The starting design is a nanobody modelled against a bacterial protein of the carboxymuconolactone decarboxylase family. Every structure and outcome here comes from computation, and no affinity has been measured.

Target sequence: MNEENLTNKERYARGIEKLKELSGGSETGGAGGEMVGWLNEIAPDVSKYAMEFVLGDVLSRPALGTKTREMLNIAVLTAIQAPIELKLHINCALAAGVTRDEVIEIISQQIVYVGFPIAINGLHAAKEVFDELDGKA

Starting nanobody: EVQLVESGGGVVQPGGSLRLSCAASGSYSDIYAMAWYRQAPGKQRELVALIADDGTTHSADSVKGRFTISRVNAKDTVYLQMNSLRPEDTALYYCYMFSEQGRRARAYWGQGTLVTVSS

Predicted complex (target, then binder):
Amino acid sequence: MNEENLTNKERYARGIEKLKELSGGSETGGAGGEMVGWLNEIAPDVSKYAMEFVLGDVLSRPALGTKTREMLNIAVLTAIQAPIELKLHINCALAAGVTRDEVIEIISQQIVYVGFPIAINGLHAAKEVFDELDGKA
Amino acid sequence: EVQLVESGGGVVQPGGSLRLSCAASGSYSDIYAMAWYRQAPGKQRELVALIADDGTTHSADSVKGRFTISRVNAKDTVYLQMNSLRPEDTALYYCYMFSEQGRRARAYWGQGTLVTVSS
């Protein structure tokens, strides 16, 4: 099918498939599925736009693989200080095969451009994700 | 105008099964997804399972392998098959549908059906 002719519903369904990919191919959807759940409750328009545009269009383009996209997401989300989204995408990155050492390196590299306080906030978010995965909550 | 009617809740022993159903009626247009949510006392409401218009599904980690969302040819009815029930599944289960009308997403909620899992 021609990409220019996809309906919004078709992009939405493709977004659900991308969500599964970001969760390591799991049928459960993982951390991303949890975000869809509460976003649907409070802001269904925003959930729809994220599913059809972010997941179903931009993140589904073939030029970059999922691992690479998640590494870039961690860098940007650290820089703009978006901790909820940062934790989500650290989980997605780990599911895509990014290692914990790589997560730490990606965030630490941001010191060069955004300084120590912002990078340390990012490292704190990563520690929280690692602790949750290790059962230390 | 739009109603979601749940049924199938009840009291069941651990390890048991229940099948919830939800039927949509009224005036609505393009259904994007139907879903089941649940809320235990003192907890936040959480998504249990979702099914998109094309049949694509996804479920919460906590119910993986035990709960299955499905849709019948009637298109406006969704089911949740709950197997191997545990006490922590005790909650009020809500049907959810969202559709597009006038380029806006419209969210509809049922009143909920209670599931109690106790020995």

Residues are numbered sequentially along each chain, without an antibody numbering scheme. The nanobody lies across a mostly helical surface. CDR1 sits at the target's Lys9 and Tyr12, CDR2 stretches from Lys9 past Ile16 to a loop at Glu27, and CDR3 covers the target's Asn40, Pro44, Asp45 and Lys48. The framework joins in too, notably at the target's Gly37 and Glu41.

Each step mutates the best design so far, called the template, and is compared with it.

Is Arg103Ile, in CDR3, predicted to bind less well than the template?

Result: No, about as well. Arginine only grazes the target's Tyr49, and isoleucine makes no lasting contact. The binder's Glu100 also loses its salt bridge to the target's Lys48, at no evident cost. The template stays.

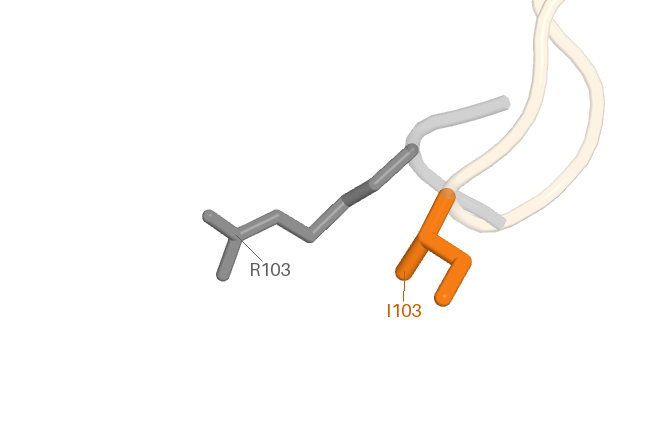
Arg103Ile, with no target residue near enough to draw; close-ups show old side chains in gray, new ones in orange and target residues in blue. In every panel, a dashed line is a polar contact in that particular model; the text follows the consensus of the predictions, so the two can differ.

Do Ile31Val and Tyr32Trp together, in CDR1, rate as positive, negative or null for predicted affinity?

Result: Positive, most likely, and both enter the template. Position 31 keeps its backbone hydrogen bond to the target's Lys9, and tryptophan lies against the same target residues as tyrosine: Asn8, Lys9, Tyr12 and Lys48. Elsewhere, the binder's Asp61 gains contact with the target's loop while its Tyr96 loses a hydrogen bond. The larger ring may cover its patch better, but neither mutation can be credited alone.

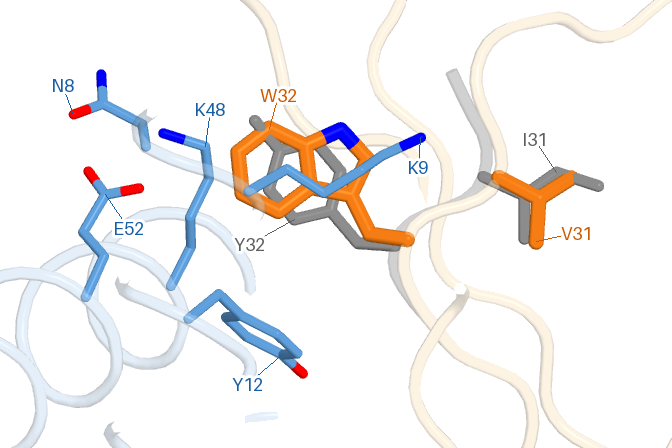
Tyr32Trp and Ile31Val with target residues Asn8, Lys9, Tyr12, Lys48 and Glu52.

What is the expected affinity change for Asp53Arg, in CDR2?

Result: A large decrease. Aspartate forms a salt bridge with the target's Lys9, whereas the arginine variant cannot be placed reliably on the target. Swapping a negative charge for a bulky positive one probably turns attraction into repulsion. Asp53 stays.

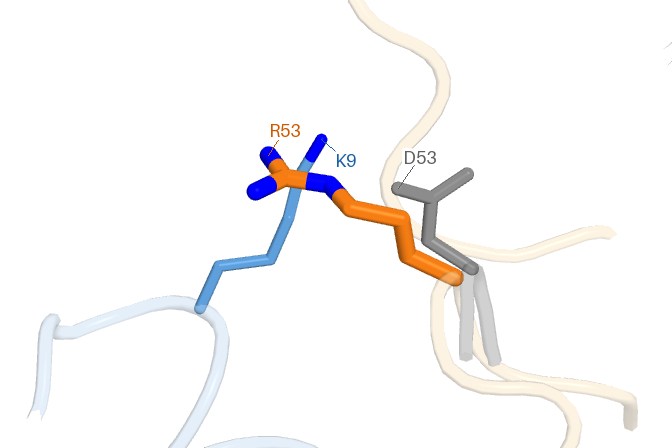
Asp53Arg laid onto the earlier design's pose, beside the target's Lys9.

Is Phe98Glu, in CDR3, predicted to weaken binding?

Result: Yes, so it is dropped. Phenylalanine rests against the target's Tyr12 and Lys48, while glutamate only brushes these and their neighbours, and the binder's Glu100 loses its salt bridge. An acid near a lysine sounds attractive, but lysine also has a long hydrocarbon stem, which a ring probably suits better here.

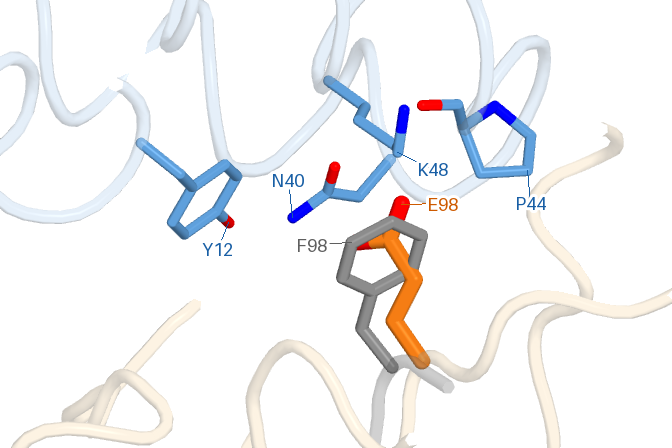
Phe98Glu with target residues Tyr12, Asn40, Pro44 and Lys48.

Is Asp30Trp, in CDR1, positive, negative or null for modelled affinity?

Result: Strongly negative, most likely. Asp30 supplies a second salt bridge to the target's Lys9, and with tryptophan there, no convincing bound arrangement emerges. The lost charge is a plausible cause, perhaps along with the added bulk. The template keeps its aspartate.

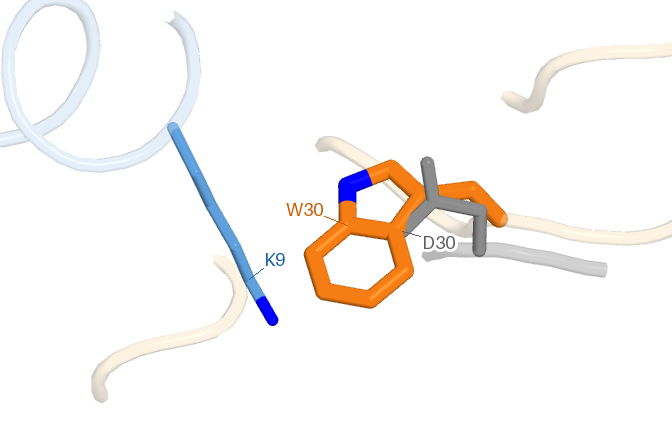
Asp30Trp beside the target's Lys9.

How is affinity expected to change with Phe98Tyr and Glu100Lys, both in CDR3?

Result: It falls sharply, and both are discarded. In the template, Phe98 contacts the target's Tyr12 and Lys48, and Glu100 pairs with that lysine. The variant's placement is too uncertain to read contacts from. A new positive charge facing Lys48 is the natural suspect, though this step cannot separate the mutations.

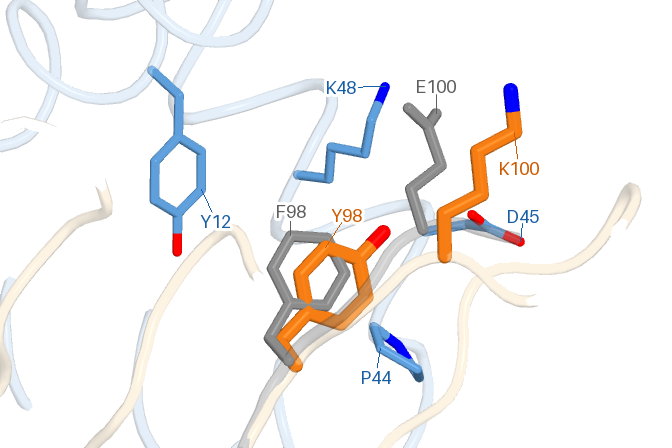
Phe98Tyr and Glu100Lys laid onto the earlier design's pose, with the target's Tyr12, Pro44, Asp45 and Lys48.

Does Phe98Trp bind less well than the template in the prediction?

Result: Yes, less well. Tryptophan still leans on the target's Lys48 but no longer on Tyr12. Being aromatic is apparently not enough, and the double ring may fit this space poorly. Phe98 stays.

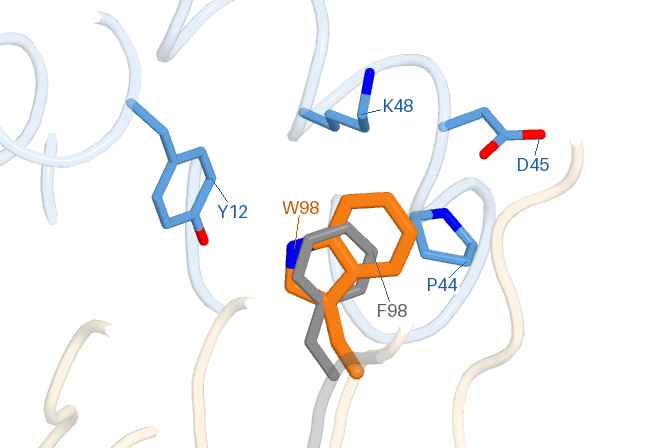
Phe98Trp with target residues Tyr12, Pro44, Asp45 and Lys48.

Are Trp32Ile in CDR1 and Thr56His in CDR2 jointly positive, negative or null for predicted affinity?

Result: Very negative, most likely, and neither is kept. Trp32 spans the target's Asn8, Lys9, Tyr12 and Lys48, and Thr56 sits on its Ile16 and Glu17. With both replaced, the model finds no dependable way to seat the binder. Isoleucine may cover too little, histidine may crowd the helix, or both.

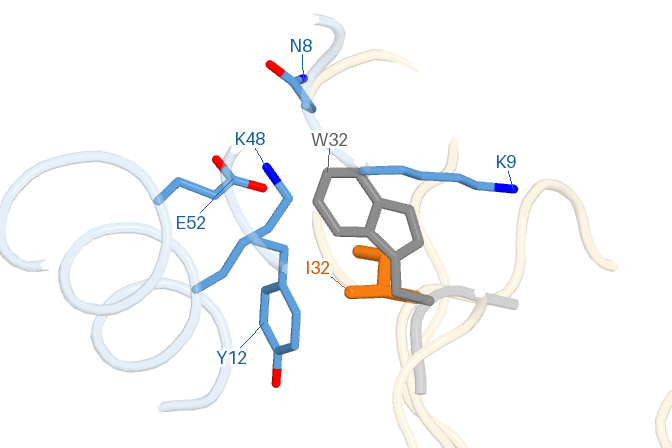
Trp32Ile with target residues Asn8, Lys9, Tyr12, Lys48 and Glu52.

What affinity change is expected from Leu50Phe, in CDR2?

Result: A decrease, so Leu50 stays. Leucine touches the target's Ile16, and phenylalanine reaches Tyr12 as well. However, the binder's Ala33, Arg45 and Leu47 lose their packing against the target's Tyr12, Glu41 and Gly37, respectively. The bigger side chain may win its extra contact by propping its neighbours away.

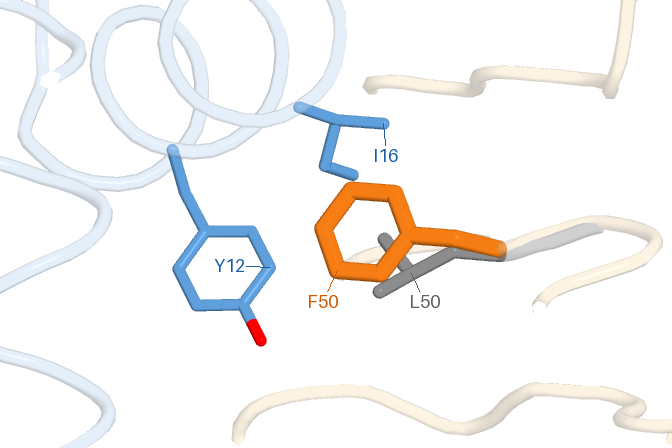
Leu50Phe with the target's Tyr12 and Ile16, the old binder laid onto the new pose.

Is Asp54Leu, in CDR2, predicted to bind less well than the template?

Result: No, it binds much better and becomes the template. Aspartate hardly reaches the target's Ala13, while leucine settles against Lys9, Glu10 and Ala13. Alanine's methyl group and the stems of the two charged residues plausibly make a good nonpolar seat, and an acid near Glu10 is gone. Contacts shift elsewhere too: the binder's Tyr96 regains its hydrogen bond to the target's Asn40, while Leu50 leaves the target's Ile16.

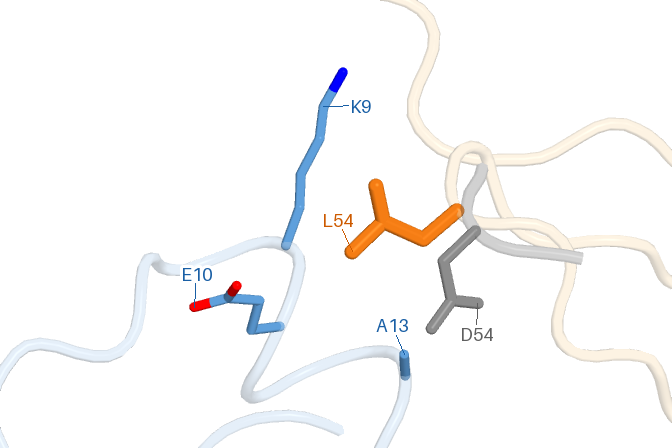
Asp54Leu with target residues Lys9, Glu10 and Ala13.

Would Tyr96Asn, in CDR3, be positive, negative or null for computed affinity?

Result: Strongly negative, most likely, and it is set aside. Tyrosine both lies against the target's Asn40 and hydrogen-bonds to its backbone. Asparagine still makes a hydrogen bond to Asn40, but the packing disappears, as does that of the binder's Tyr37 on the target's Glu41. A hydrogen bond alone seems a poor substitute for the ring.

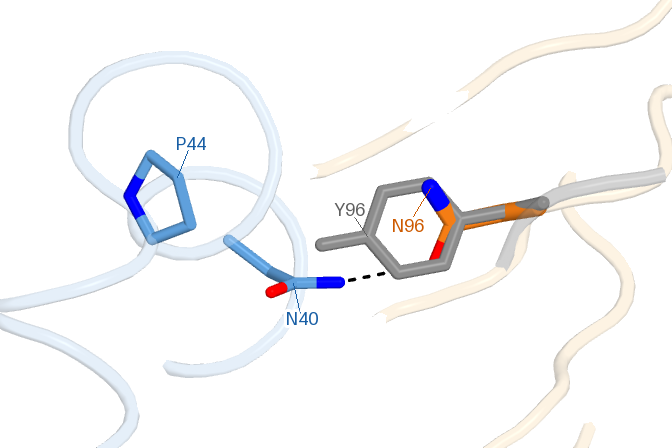
Tyr96Asn with target residues Asn40 and Pro44.

What is the expected effect of Leu54Glu on affinity?

Result: A decrease. Of leucine's three target partners, glutamate keeps only Ala13, and the binder's Asp53 no longer packs against the target's Lys9. Both acids seen at this position do worse than leucine, which suggests a preference for nonpolar surface, possibly reinforced by repulsion from the target's Glu10. Leu54 remains.

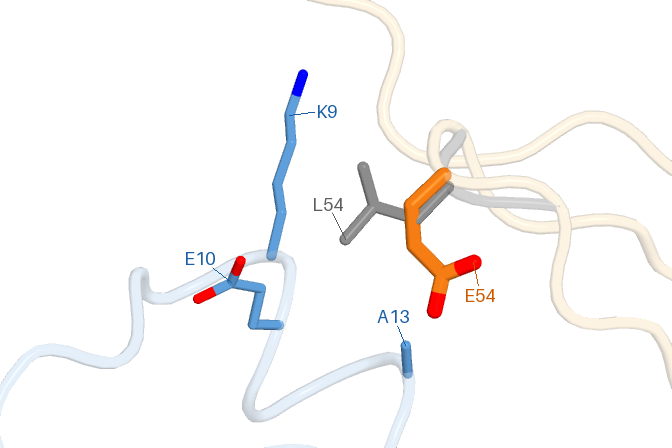
Leu54Glu with target residues Lys9, Glu10 and Ala13.

Does His58Phe, in CDR2, weaken predicted binding?

Result: No, it strengthens it greatly and joins the template. Histidine contacts only the target's Leu19, whereas phenylalanine nestles among Ile16, Leu19, Lys20, Gly29, Gly33 and Val36. This largely nonpolar pocket probably favors the less polar ring. Next door, the binder's Ser59 gains backbone-to-backbone hydrogen bonds with the target's Glu27 and Gly29.

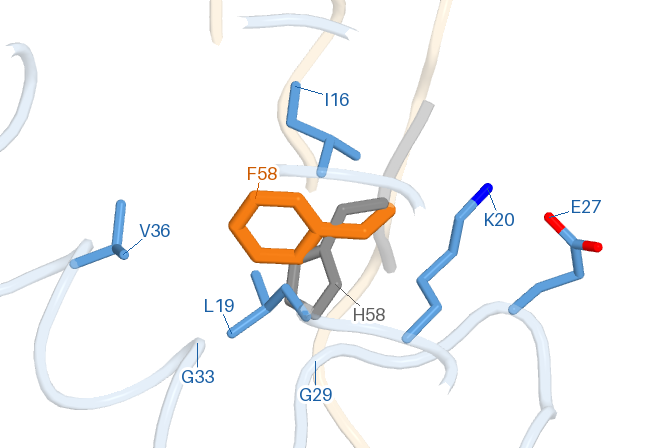
His58Phe with target residues Ile16, Leu19, Lys20, Glu27, Gly29, Gly33 and Val36.

Does Phe58Asp rate as positive, negative or null for predicted affinity?

Result: Heavily negative, most likely. Aspartate retains contact only with the target's Lys20, and the binder's Ser59 loses both backbone bonds to the loop. A short, charged side chain presumably leaves the pocket unfilled and is costly to shield from water. Phe58 stays.

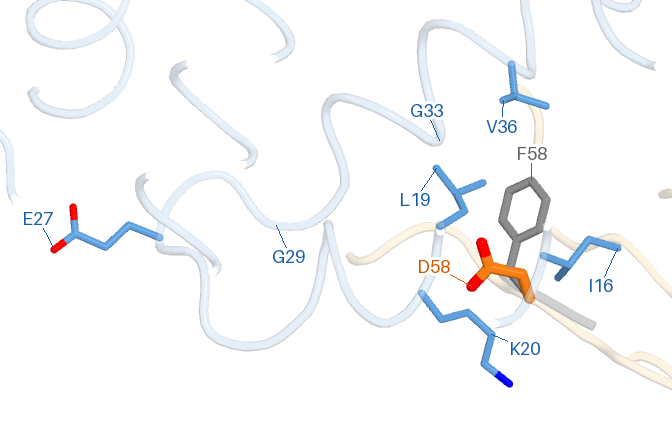
Phe58Asp with target residues Ile16, Leu19, Lys20, Glu27, Gly29, Gly33 and Val36.

What affinity change is expected from Phe98Tyr on its own?

Result: None to speak of, so the template is unchanged. The ring keeps the target's Lys48 and trades Tyr12 for Pro44. Leaving Tyr12 is therefore not always costly, and a single aromatic ring may be what matters. This also points toward Glu100Lys as the trouble in the earlier pair, although that was on an older template.

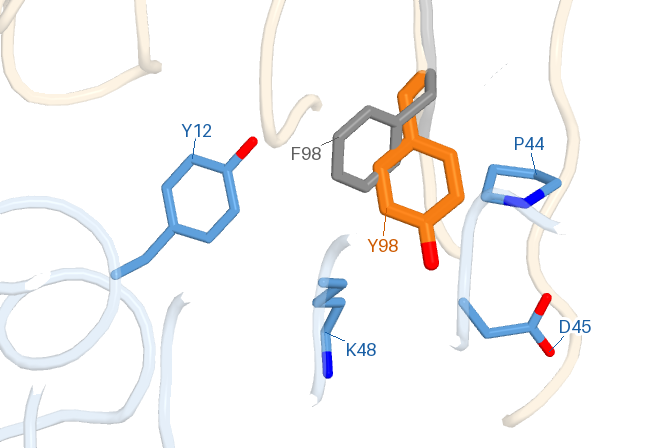
Phe98Tyr with target residues Tyr12, Pro44, Asp45 and Lys48.

Are Glu100Gln and Ala105Ser together, in CDR3, predicted to bind less well than the template?

Result: No, about as well, and the template stands. Glutamine gives up the salt bridge and only skims the target's Lys48. Alanine packs against the target's Pro44 and Asp45 and bonds to Asp45 through its backbone, while serine makes just a hydrogen bond to Asp45. The salt bridge looks dispensable, though new hydrogen bonds from the binder's Tyr37 and Gly65 may compensate.

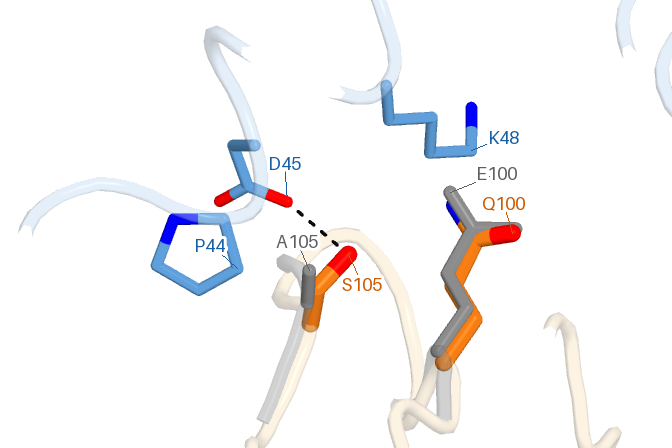
Ala105Ser and Glu100Gln with target residues Pro44, Asp45 and Lys48.

Is the pair Trp32Tyr and Phe58Leu positive, negative or null for modelled affinity?

Result: Negative, most likely, and neither is adopted. Tyrosine misses the target's Glu52, which Trp32 reaches in this template, and leucine touches only Leu19 and Lys20 in the target's pocket. Both smaller side chains cover less surface, which could explain the decline, but their shares of it are unknown.

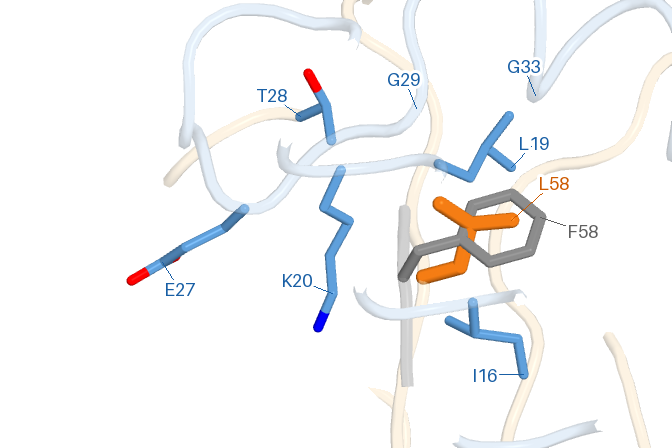
Phe58Leu with target residues Ile16, Leu19, Lys20, Glu27, Thr28, Gly29 and Gly33.

What is the expected affinity change for Asp30His combined with Phe98Tyr?

Result: A large decrease, so both are dropped. Histidine loses the salt bridge to the target's Lys9 and finds no stable partner. Tyr98 again sits on the target's Pro44 and Lys48, adding a hydrogen bond to the Pro44 backbone. Since Phe98Tyr alone makes little difference on this same template, Asp30His is the likely cause. As with tryptophan, position 30 seems to miss its negative charge.

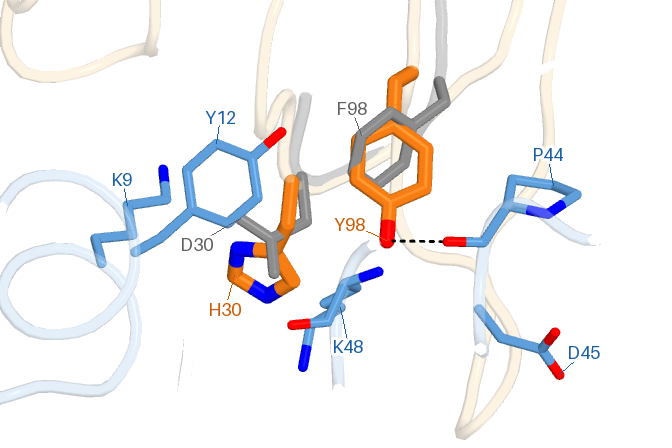
Phe98Tyr and Asp30His with target residues Lys9, Tyr12, Pro44, Asp45 and Lys48.

The best design overall carries Ile31Val, Tyr32Trp, Asp54Leu and His58Phe. It is predicted to bind far better than the starting nanobody, with a confidently modelled interface.

Final nanobody: EVQLVESGGGVVQPGGSLRLSCAASGSYSDVWAMAWYRQAPGKQRELVALIADLGTTFSADSVKGRFTISRVNAKDTVYLQMNSLRPEDTALYYCYMFSEQGRRARAYWGQGTLVTVSS

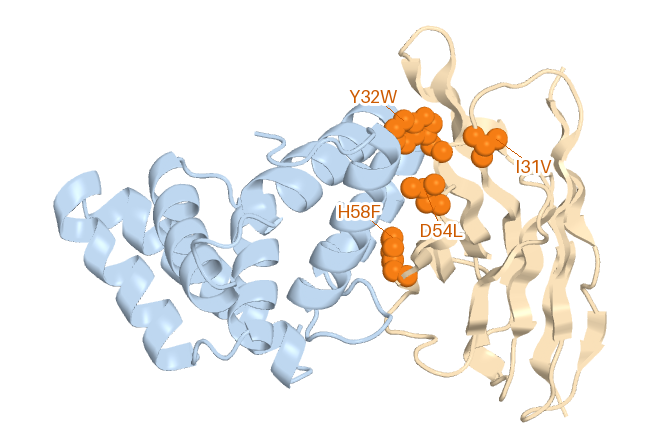
The whole final complex, with the target in pale blue, the binder in pale orange and side chains that differ from the start as orange spheres.

So what does this target want? The predictions favor nonpolar side chains at two CDR2 positions: phenylalanine at 58, in the pocket around the target's Ile16, Leu19 and Val36, and leucine at 54, over the target's Ala13. They also favor aspartates at binder positions 30 and 53, both paired with the target's Lys9. Aromatic rings carry much of the rest: tyrosine at 96 against the target's Asn40, phenylalanine or tyrosine at 98 against its Lys48, and probably tryptophan at 32, which was only ever changed alongside another position.

The predictions argue against acids at binder positions 54, 58 and 98, a positive charge at 53 and probably at 100, and extra bulk such as phenylalanine at 50 or tryptophan at 98. The salt bridge to the target's Lys48 appears negotiable, while those to Lys9 look worth keeping.